# A minibinder against a fungal short-chain oxidoreductase

The starting design is a 70-residue minibinder that lays its second strand alongside a strand of the target, a short-chain oxidoreductase from Eurotiomycetes.

Target sequence: MTETFHTNVTGTHNVTRAFLPLLREGRGKLVVNISTTLGSMTLAPVYRGSPTPAYKITKAALNMLTVQYAQDYASEGFAFLAVSPGWLQTDLGGSRADLPPATGAKAVLDIVQKATPSQNGKALNIHVPGWEENEGLNRYDGKEVPW

Starting binder: MSSPDRVAIQVDPDDGNPDGPGVAFLIDRSALEKNPDRLPPLLRRAKADSVRLRYVDEDGDLVVEEIPVS

Predicted complex (target, then binder):
Amino acid sequence: MTETFHTNVTGTHNVTRAFLPLLREGRGKLVVNISTTLGSMTLAPVYRGSPTPAYKITKAALNMLTVQYAQDYASEGFAFLAVSPGWLQTDLGGSRADLPPATGAKAVLDIVQKATPSQNGKALNIHVPGWEENEGLNRYDGKEVPW
Amino acid sequence: MSSPDRVAIQVDPDDGNPDGPGVAFLIDRSALEKNPDRLPPLLRRAKADSVRLRYVDEDGDLVVEEIPVS
Repeated sequence: MTETFHTNVTGTHNVTRAFLPLLREGRGKLVVNISTTLGSMTLAPVYRGSPTPAYKITKAALNMLTVQYAQDYASEGFAFLAVSPGWLQTDLGGSRADLPPATGAKAVLDIVQKATPSQNGKALNIHVPGWEENEGLNRYDGKEVPW
Repeated sequence: MSSPDRVAIQVDPDDGNPDGPGVAFLIDRSALEKNPDRLPPLLRRAKADSVRLRYVDEDGDLVVEEIPVS
């Protein structure tokens, strides 16, 4: 729990704080926190089959951090988003995961480059062509993820 | 938008897993070019282990570049 919370919440906060001065100088005042649909309380019943409570709780906390920054910095023109990057074939995700890592990275980058101010304080899933109609965790339809 | 106007930078928090969670920022390319040595001090202040610059080139392909932290 402690290491996971440090990485996802405290670490994200530290990185964001350090980069704020650079972001203020630019026009792209956008921060995207890498989260997961597993952090959604609304969708928690759908995800009972994934027994990872520490990860889920940590990502729900990251989602709240995203909202707090979104509220605090909106007047400066910032947008803060949470993005679910998909289940990726990484050391963390395992070889049985849905997507090659590059597929997820490109989909997240697409969200970053197309983000609008109206998306501030929201959570989004990635979009992967051919994965729009799957069920549960395996669906990548590009839609908003409920809190 | 021309391909190099804005770039996404992904910073990995202090956990040593480059495939793990991260924070992505959209940064004007000119801000980096004006002060190319600015990133290493920011990374040290953030206690970040690694950073990767990610953008889509003129052909629509994902480019990933490692940024030196020292």

Binder residues Gly22, Ala24 and Leu26 make backbone hydrogen bonds to the target's Ile34, Val32 and Leu30. Beside this pairing, the binder's Phe25, Leu39, Leu42 and Leu43 gather around target Phe19. Two salt bridges join binder Asp28 to target Arg27 and binder Arg38 to target Glu25.

Every structure and every change in binding described here is computed, and none has been measured. Each round changes binder residues in the running best, initially the starting design.

## Round 1: Asp19Gly + Asp28Glu + Tyr55Phe

With Asp19Gly + Asp28Glu + Tyr55Phe, predicted affinity is about the same. Glycine gives up the loop's packing on target Thr90, while Glu28 preserves the salt bridge to target Arg27 and adds some packing. Binder position 55 only grazes the target with either ring. The starting design stays.

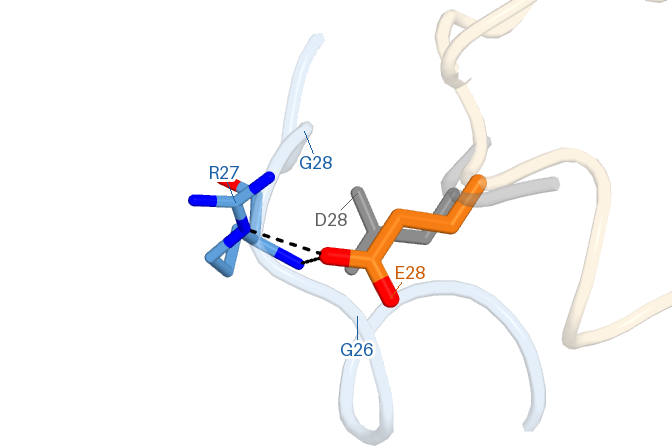
Asp28Glu beside target Gly26, Arg27 and Gly28, with the old side chain gray, the new one orange and target residues blue. Each close-up shows one of several predicted models, with close polar atoms joined by dashes; the discussion ignores those that don't recur across predictions.

## Round 2: Arg6Gln + Leu32Arg + Leu39Arg

Arg6Gln + Leu32Arg + Leu39Arg ranks lower and is dropped. The variant has no reliable modelled pose, so only the old contacts offer clues. Binder Leu39 rested on target Phe19, and a charge may suit that hydrophobic patch poorly, although any of the changes could be responsible.

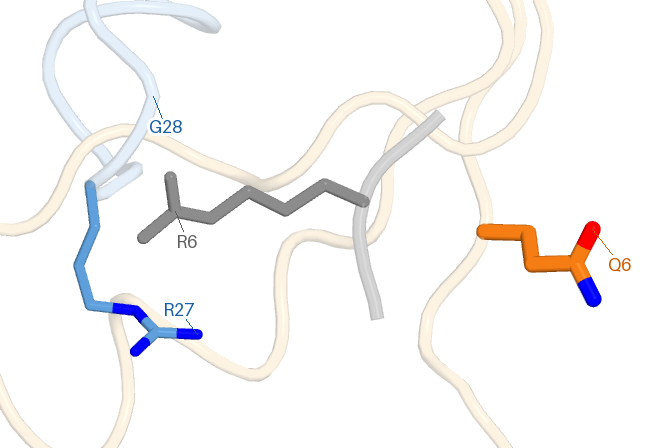
Arg6Gln near target Arg27 and Gly28, with the variant laid onto the earlier pose.

## Round 3: Pro21Glu

Pro21Glu leaves the ranking essentially unchanged and is not kept. The loop proline packed on target Thr7 and Asn8. Glutamate instead hydrogen-bonds to the target's Tyr55, forms a salt bridge with its Lys59 and touches its Leu92. The new polar contacts may merely repay the lost packing and the cost of shedding water.

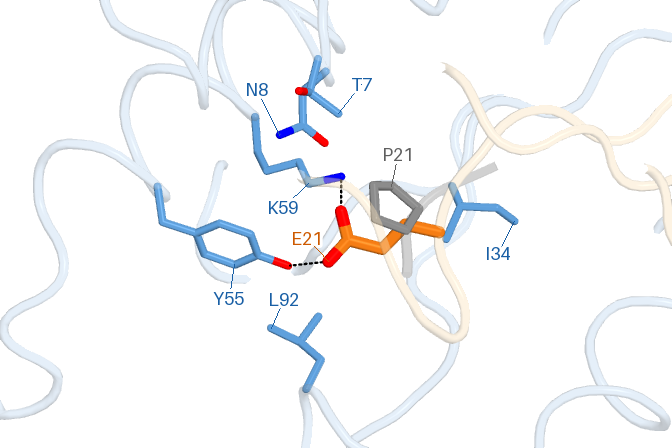
Pro21Glu among target Thr7, Asn8, Tyr55, Lys59 and Leu92.

## Round 4: Asp15Ser

The prediction for Asp15Ser is level with the running best, which stays. This loop aspartate only brushed target Thr7, and serine makes no lasting contact, so little seems to be at stake here.

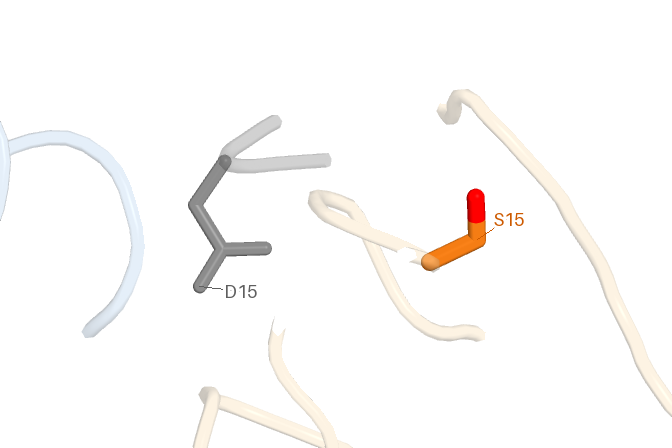
Asp15Ser, with the old binder laid onto the new pose and no target residue close enough to draw.

## Round 5: Pro13Gln + Ala46Trp + Arg54Ile

Pro13Gln + Ala46Trp + Arg54Ile ranks about the same and is set aside. From the binder's second helix, Trp46 covers target Gly11, Thr12 and Val15, where alanine reached only Val15. Ile54 settles on target Leu109, but Gln13 loses proline's contact with target Gly11. Gains and losses may cancel.

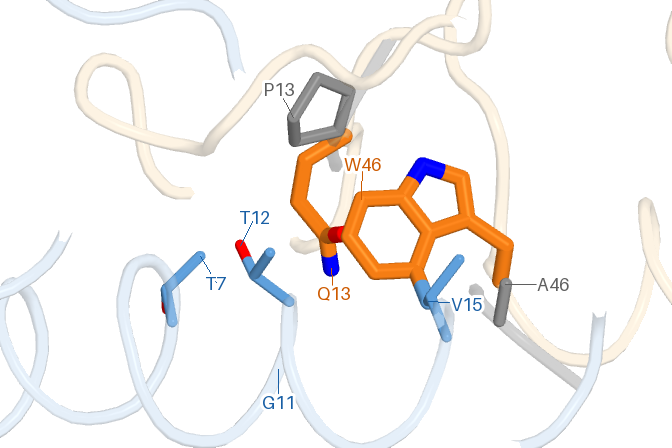
Ala46Trp and Pro13Gln by target Thr7, Gly11, Thr12 and Val15, with the old binder laid onto the new pose.

## Round 6: Ala24Met + Asp28Arg + Leu62Ile

Predicted affinity holds steady with Ala24Met + Asp28Arg + Leu62Ile, and nothing is carried forward. Met24 retains the strand pairing and reaches target Val108, while Ile62 packs on target Lys106. Reversing the charge at binder position 28 removes the salt bridge to target Arg27. Either that bridge is dispensable or the added packing compensates.

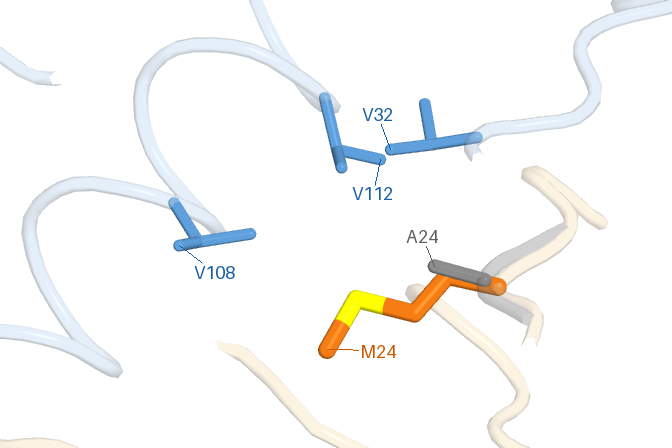
Ala24Met beside target Val32, Val108 and Val112.

## Round 7: Pro21Asn

Pro21Asn comes out even in the prediction and is not adopted. Asparagine trades proline's packing on target Thr7 and Asn8 for a hydrogen bond to target Lys59. As with glutamate, a polar link to this lysine brings no clear advantage.

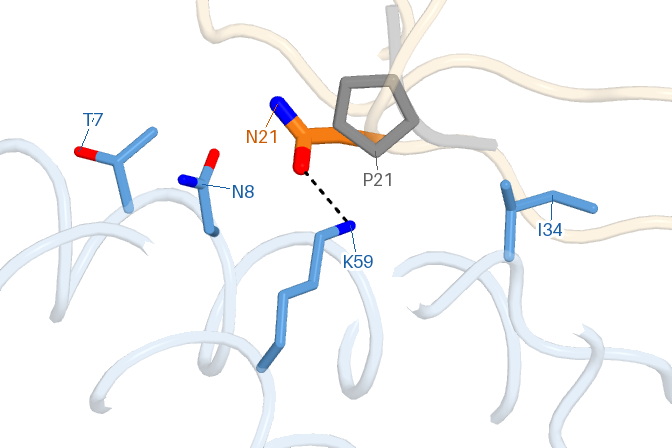
Pro21Asn near target Thr7, Asn8, Ile34 and Lys59.

## Round 8: Arg6Tyr + Ala46Leu + Leu62Arg

Arg6Tyr + Ala46Leu + Leu62Arg is predicted to bind more weakly and is discarded. No dependable pose emerges, leaving the cause open. Bulk at binder position 46 is an unconvincing explanation, since tryptophan fitted there. Arg62 might be repelled by the nearby target Lys106, but that change is not tested alone.

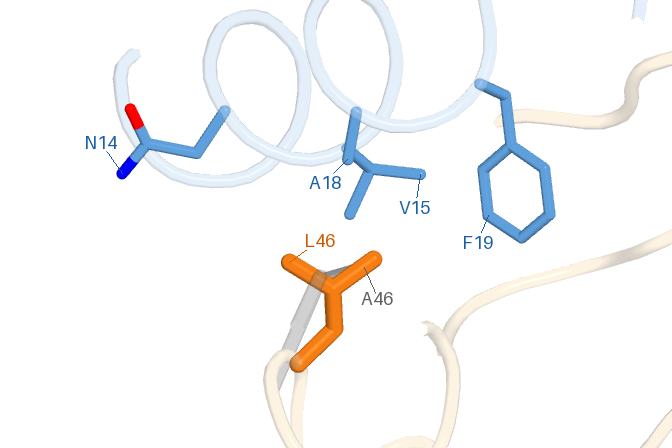
Ala46Leu by target Asn14, Val15, Ala18 and Phe19.

## Round 9: Leu26Ile + Tyr55Asp + Leu62Phe

Leu26Ile + Tyr55Asp + Leu62Phe ranks alongside the running best without replacing it. Ile26 keeps the backbone bond to target Leu30 and the packing on Leu30 and Val112, so another aliphatic side chain appears acceptable. Phe62 gains contact with target Leu109, while binder Asp55 makes no steady contact and binder Asp28 loses its salt bridge.

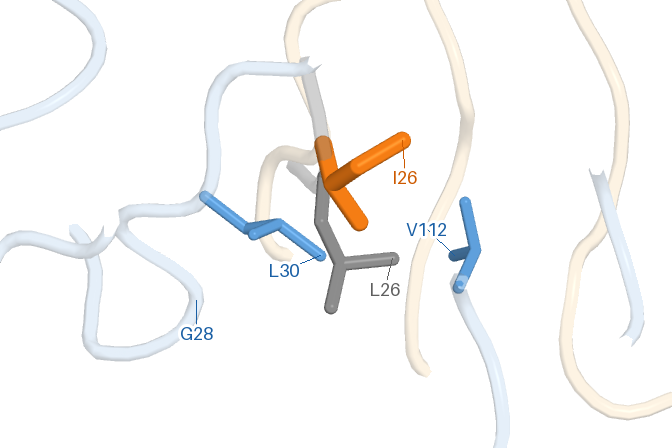
Leu26Ile against target Gly28, Leu30 and Val112.

## Round 10: Leu26Thr + Leu39Lys + Arg54His

Leu26Thr + Leu39Lys + Arg54His comes out behind in the prediction and is dropped. Its pose is too uncertain to read. Two leucines that packed on hydrophobic target residues, Leu26 on Leu30 and Val112 and Leu39 on Phe19, have become polar or charged. Either loss could matter, and the result echoes round 2, which also put a positive charge at binder position 39.

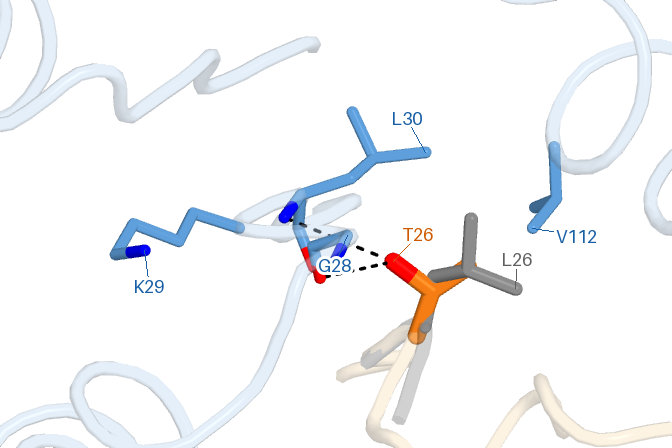
Leu26Thr near target Gly28, Lys29, Leu30 and Val112.

## Round 11: Pro13Phe + Asp19Glu + Asp28Glu

With Pro13Phe + Asp19Glu + Asp28Glu, predicted affinity is much higher, and this variant becomes the running best. Phe13, on the binder's first strand, lies across target Gly11, Thr12 and Val15, where glycine's lack of a side chain leaves room for a ring. Asp19 packed only on target Thr90. The longer Glu19 hydrogen-bonds to that threonine and also packs on target Pro85, Leu88 and Leu92. Glu28 maintains the salt bridge to target Arg27.

The first strand also gains contacts, with binder Ala8 meeting target Leu109 and Val112. Since Asp28Glu was part of the neutral round 1, the other two changes are likelier contributors, but none is isolated.

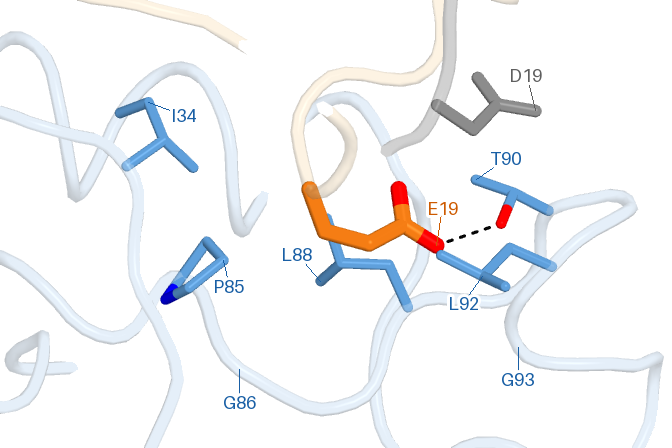
Asp19Glu among target Pro85, Leu88, Thr90 and Leu92, with the old binder laid onto the new pose.

## Round 12: Arg6Thr

Arg6Thr ranks higher and is carried forward. The arginine placed a positive charge close to target Arg27. Threonine keeps the packing there and the backbone bond to target Gln113, and adds another hydrogen bond to Gln113. Binder Asp5 and Glu28 now pack on Arg27 too.

Relief of charge repulsion plus the new bond plausibly explains the gain. Glutamine and tyrosine also removed the charge in lower-ranking variants, but their companion changes prevent a fair comparison.

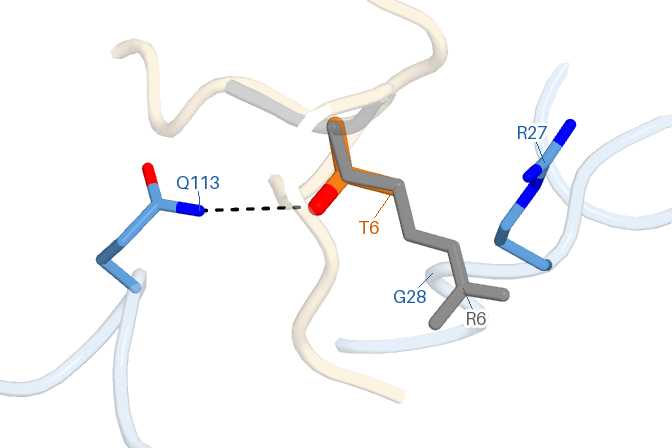
Arg6Thr beside target Arg27, Gly28 and Gln113.

## Round 13: Ala8Gln

Ala8Gln is predicted to bind far more weakly, so alanine stays. It nestled against target Leu109, Val112 and Gln113, with a backbone bond to the last. Glutamine still touches the two hydrophobic residues but loses Gln113. Binder Thr6 loses its own backbone bond to Gln113, and both it and Asp5 stop packing on target Arg27. The longer, polar side chain probably displaces this end of the strand.

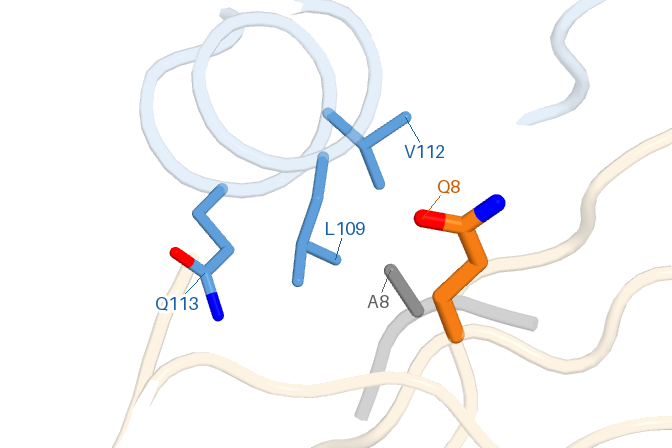
Ala8Gln against target Leu109, Val112 and Gln113.

## Round 14: Ala24Thr

Predicted affinity is much lower with Ala24Thr, which is rejected. The backbone pairing with target Val32 survives and threonine adds packing on target Val112, yet binder Asp5 and Thr6 lose the same contacts as in round 13. Size alone is a poor explanation, because methionine was tolerated in an earlier combination. A branched side chain bearing a hydroxyl may fit badly in this hydrophobic spot.

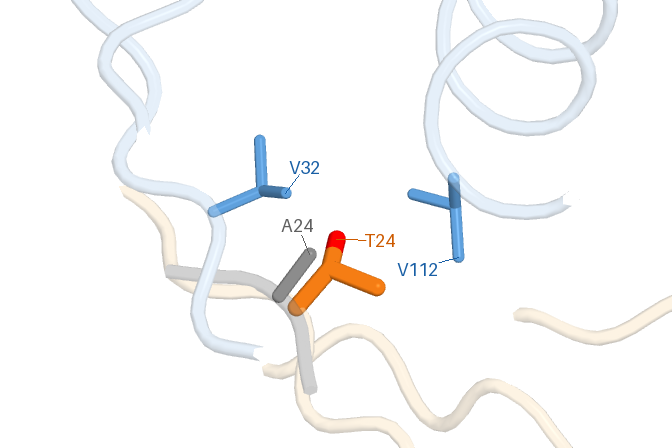
Ala24Thr beside target Val32 and Val112.

## Round 15: Met1Leu + Ser2Ala + Val11Ile

Met1Leu + Ser2Ala + Val11Ile makes no clear difference to the ranking and is not kept. Leu1 holds methionine's contacts with target Leu30 and Pro117, and Ile11 reaches target Phe19. Ala2 replaces a hydrogen bond to target Gln113 with packing. Binder Thr6 again loses its backbone bond to Gln113, so that loss need not be costly by itself.

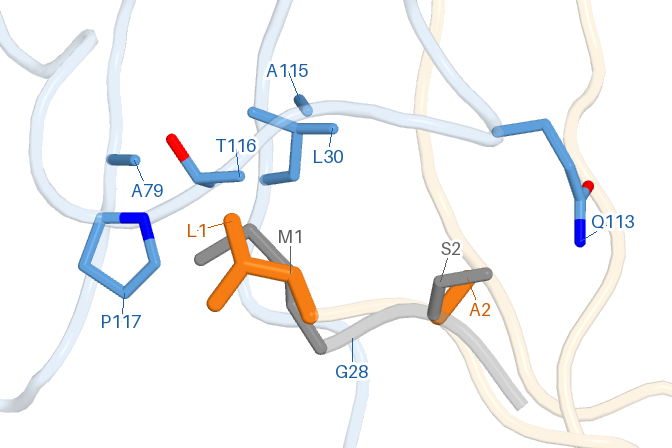
Met1Leu and Ser2Ala near target Leu30, Gln113, Ala115, Thr116 and Pro117.

## Round 16: Glu19Ile

Glu19Ile falls far behind in the prediction, and glutamate is retained. Isoleucine packs on target Pro85, Leu88 and Ala105, but loses Leu92 and Thr90, including the hydrogen bond. The distant contacts of binder Asp5 and Thr6 suffer as well. Glutamate's reach and polar tip appear important in this design, although replacing the shorter aspartate with glycine was tolerated in round 1.

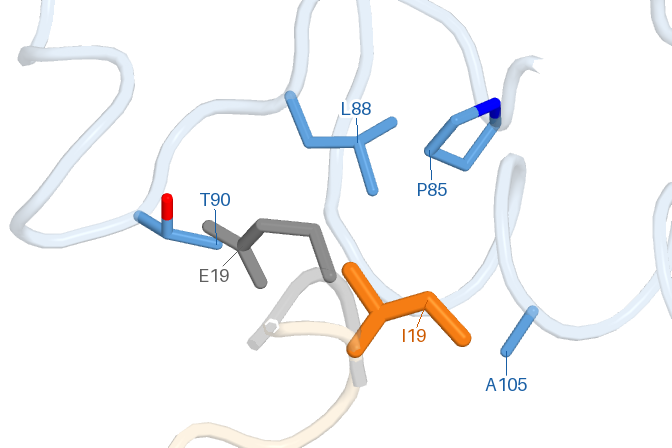
Glu19Ile among target Pro85, Leu88, Thr90 and Ala105, with the old binder laid onto the new pose.

## Round 17: Ala31Leu

Ala31Leu ranks lower and is not carried forward. In the binder's first helix, alanine only skimmed target Leu22, whereas leucine packs on both Leu22 and Glu25. That local gain does not explain the drop. Binder Asp5 and Thr6 again lose their packing on target Arg27, perhaps because the added bulk shifts the binder.

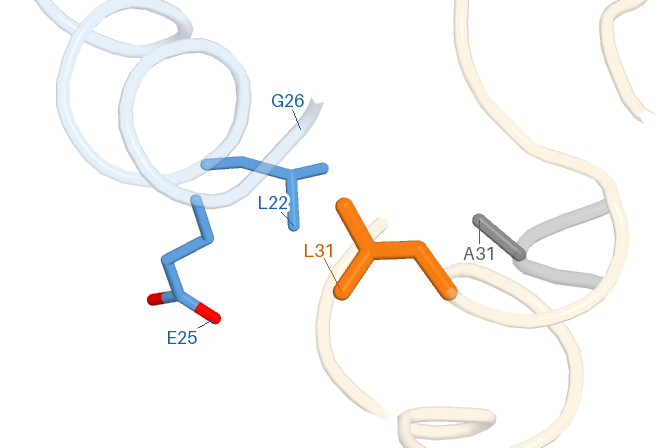
Ala31Leu by target Leu22, Glu25 and Gly26, with the old binder laid onto the new pose.

## The final design

The overall best is the round 12 design, carrying Arg6Thr + Pro13Phe + Asp19Glu + Asp28Glu. It ranks far higher than the start, and its interface is predicted with confidence.

Final binder: MSSPDTVAIQVDFDDGNPEGPGVAFLIERSALEKNPDRLPPLLRRAKADSVRLRYVDEDGDLVVEEIPVS

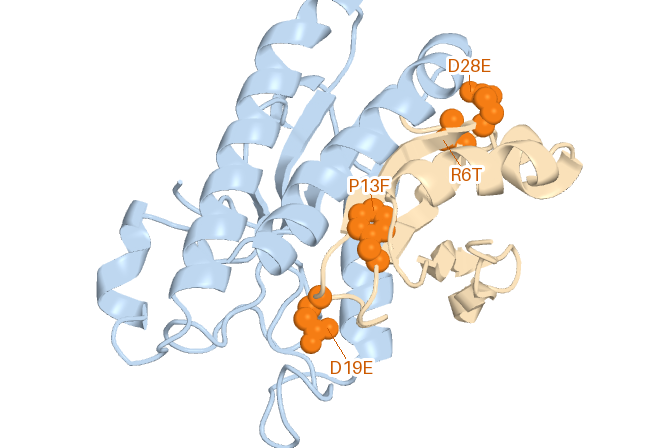
The whole final complex, with the target pale blue, the binder pale orange and side chains that differ from the start as orange spheres.

## What this target wants from a binder

The predictions favor a strand pairing through binder positions 22, 24 and 26, backed by hydrophobic side chains. Position 26 suits leucine or isoleucine, and Phe25, Leu39, Leu42 and Leu43 cover target Phe19.

Around that core, the favored design has an aromatic ring at binder position 13 over target Gly11 and Val15, and glutamate at 19 reaching target Thr90. A small, neutral hydrogen-bonding residue suits position 6, between target Arg27 and Gln113, and alanine suits position 8. An acid at 28 pairs with target Arg27, though that bridge is not shown to be essential.

The predictions argue against glutamine at binder position 8, threonine at 24, isoleucine at 19, leucine at 31 and arginine at 6. Positive charge at 39 is also suspect, though tested only in combinations. Extra local packing is no guarantee of higher predicted affinity, so each change needs to be judged across the whole interface.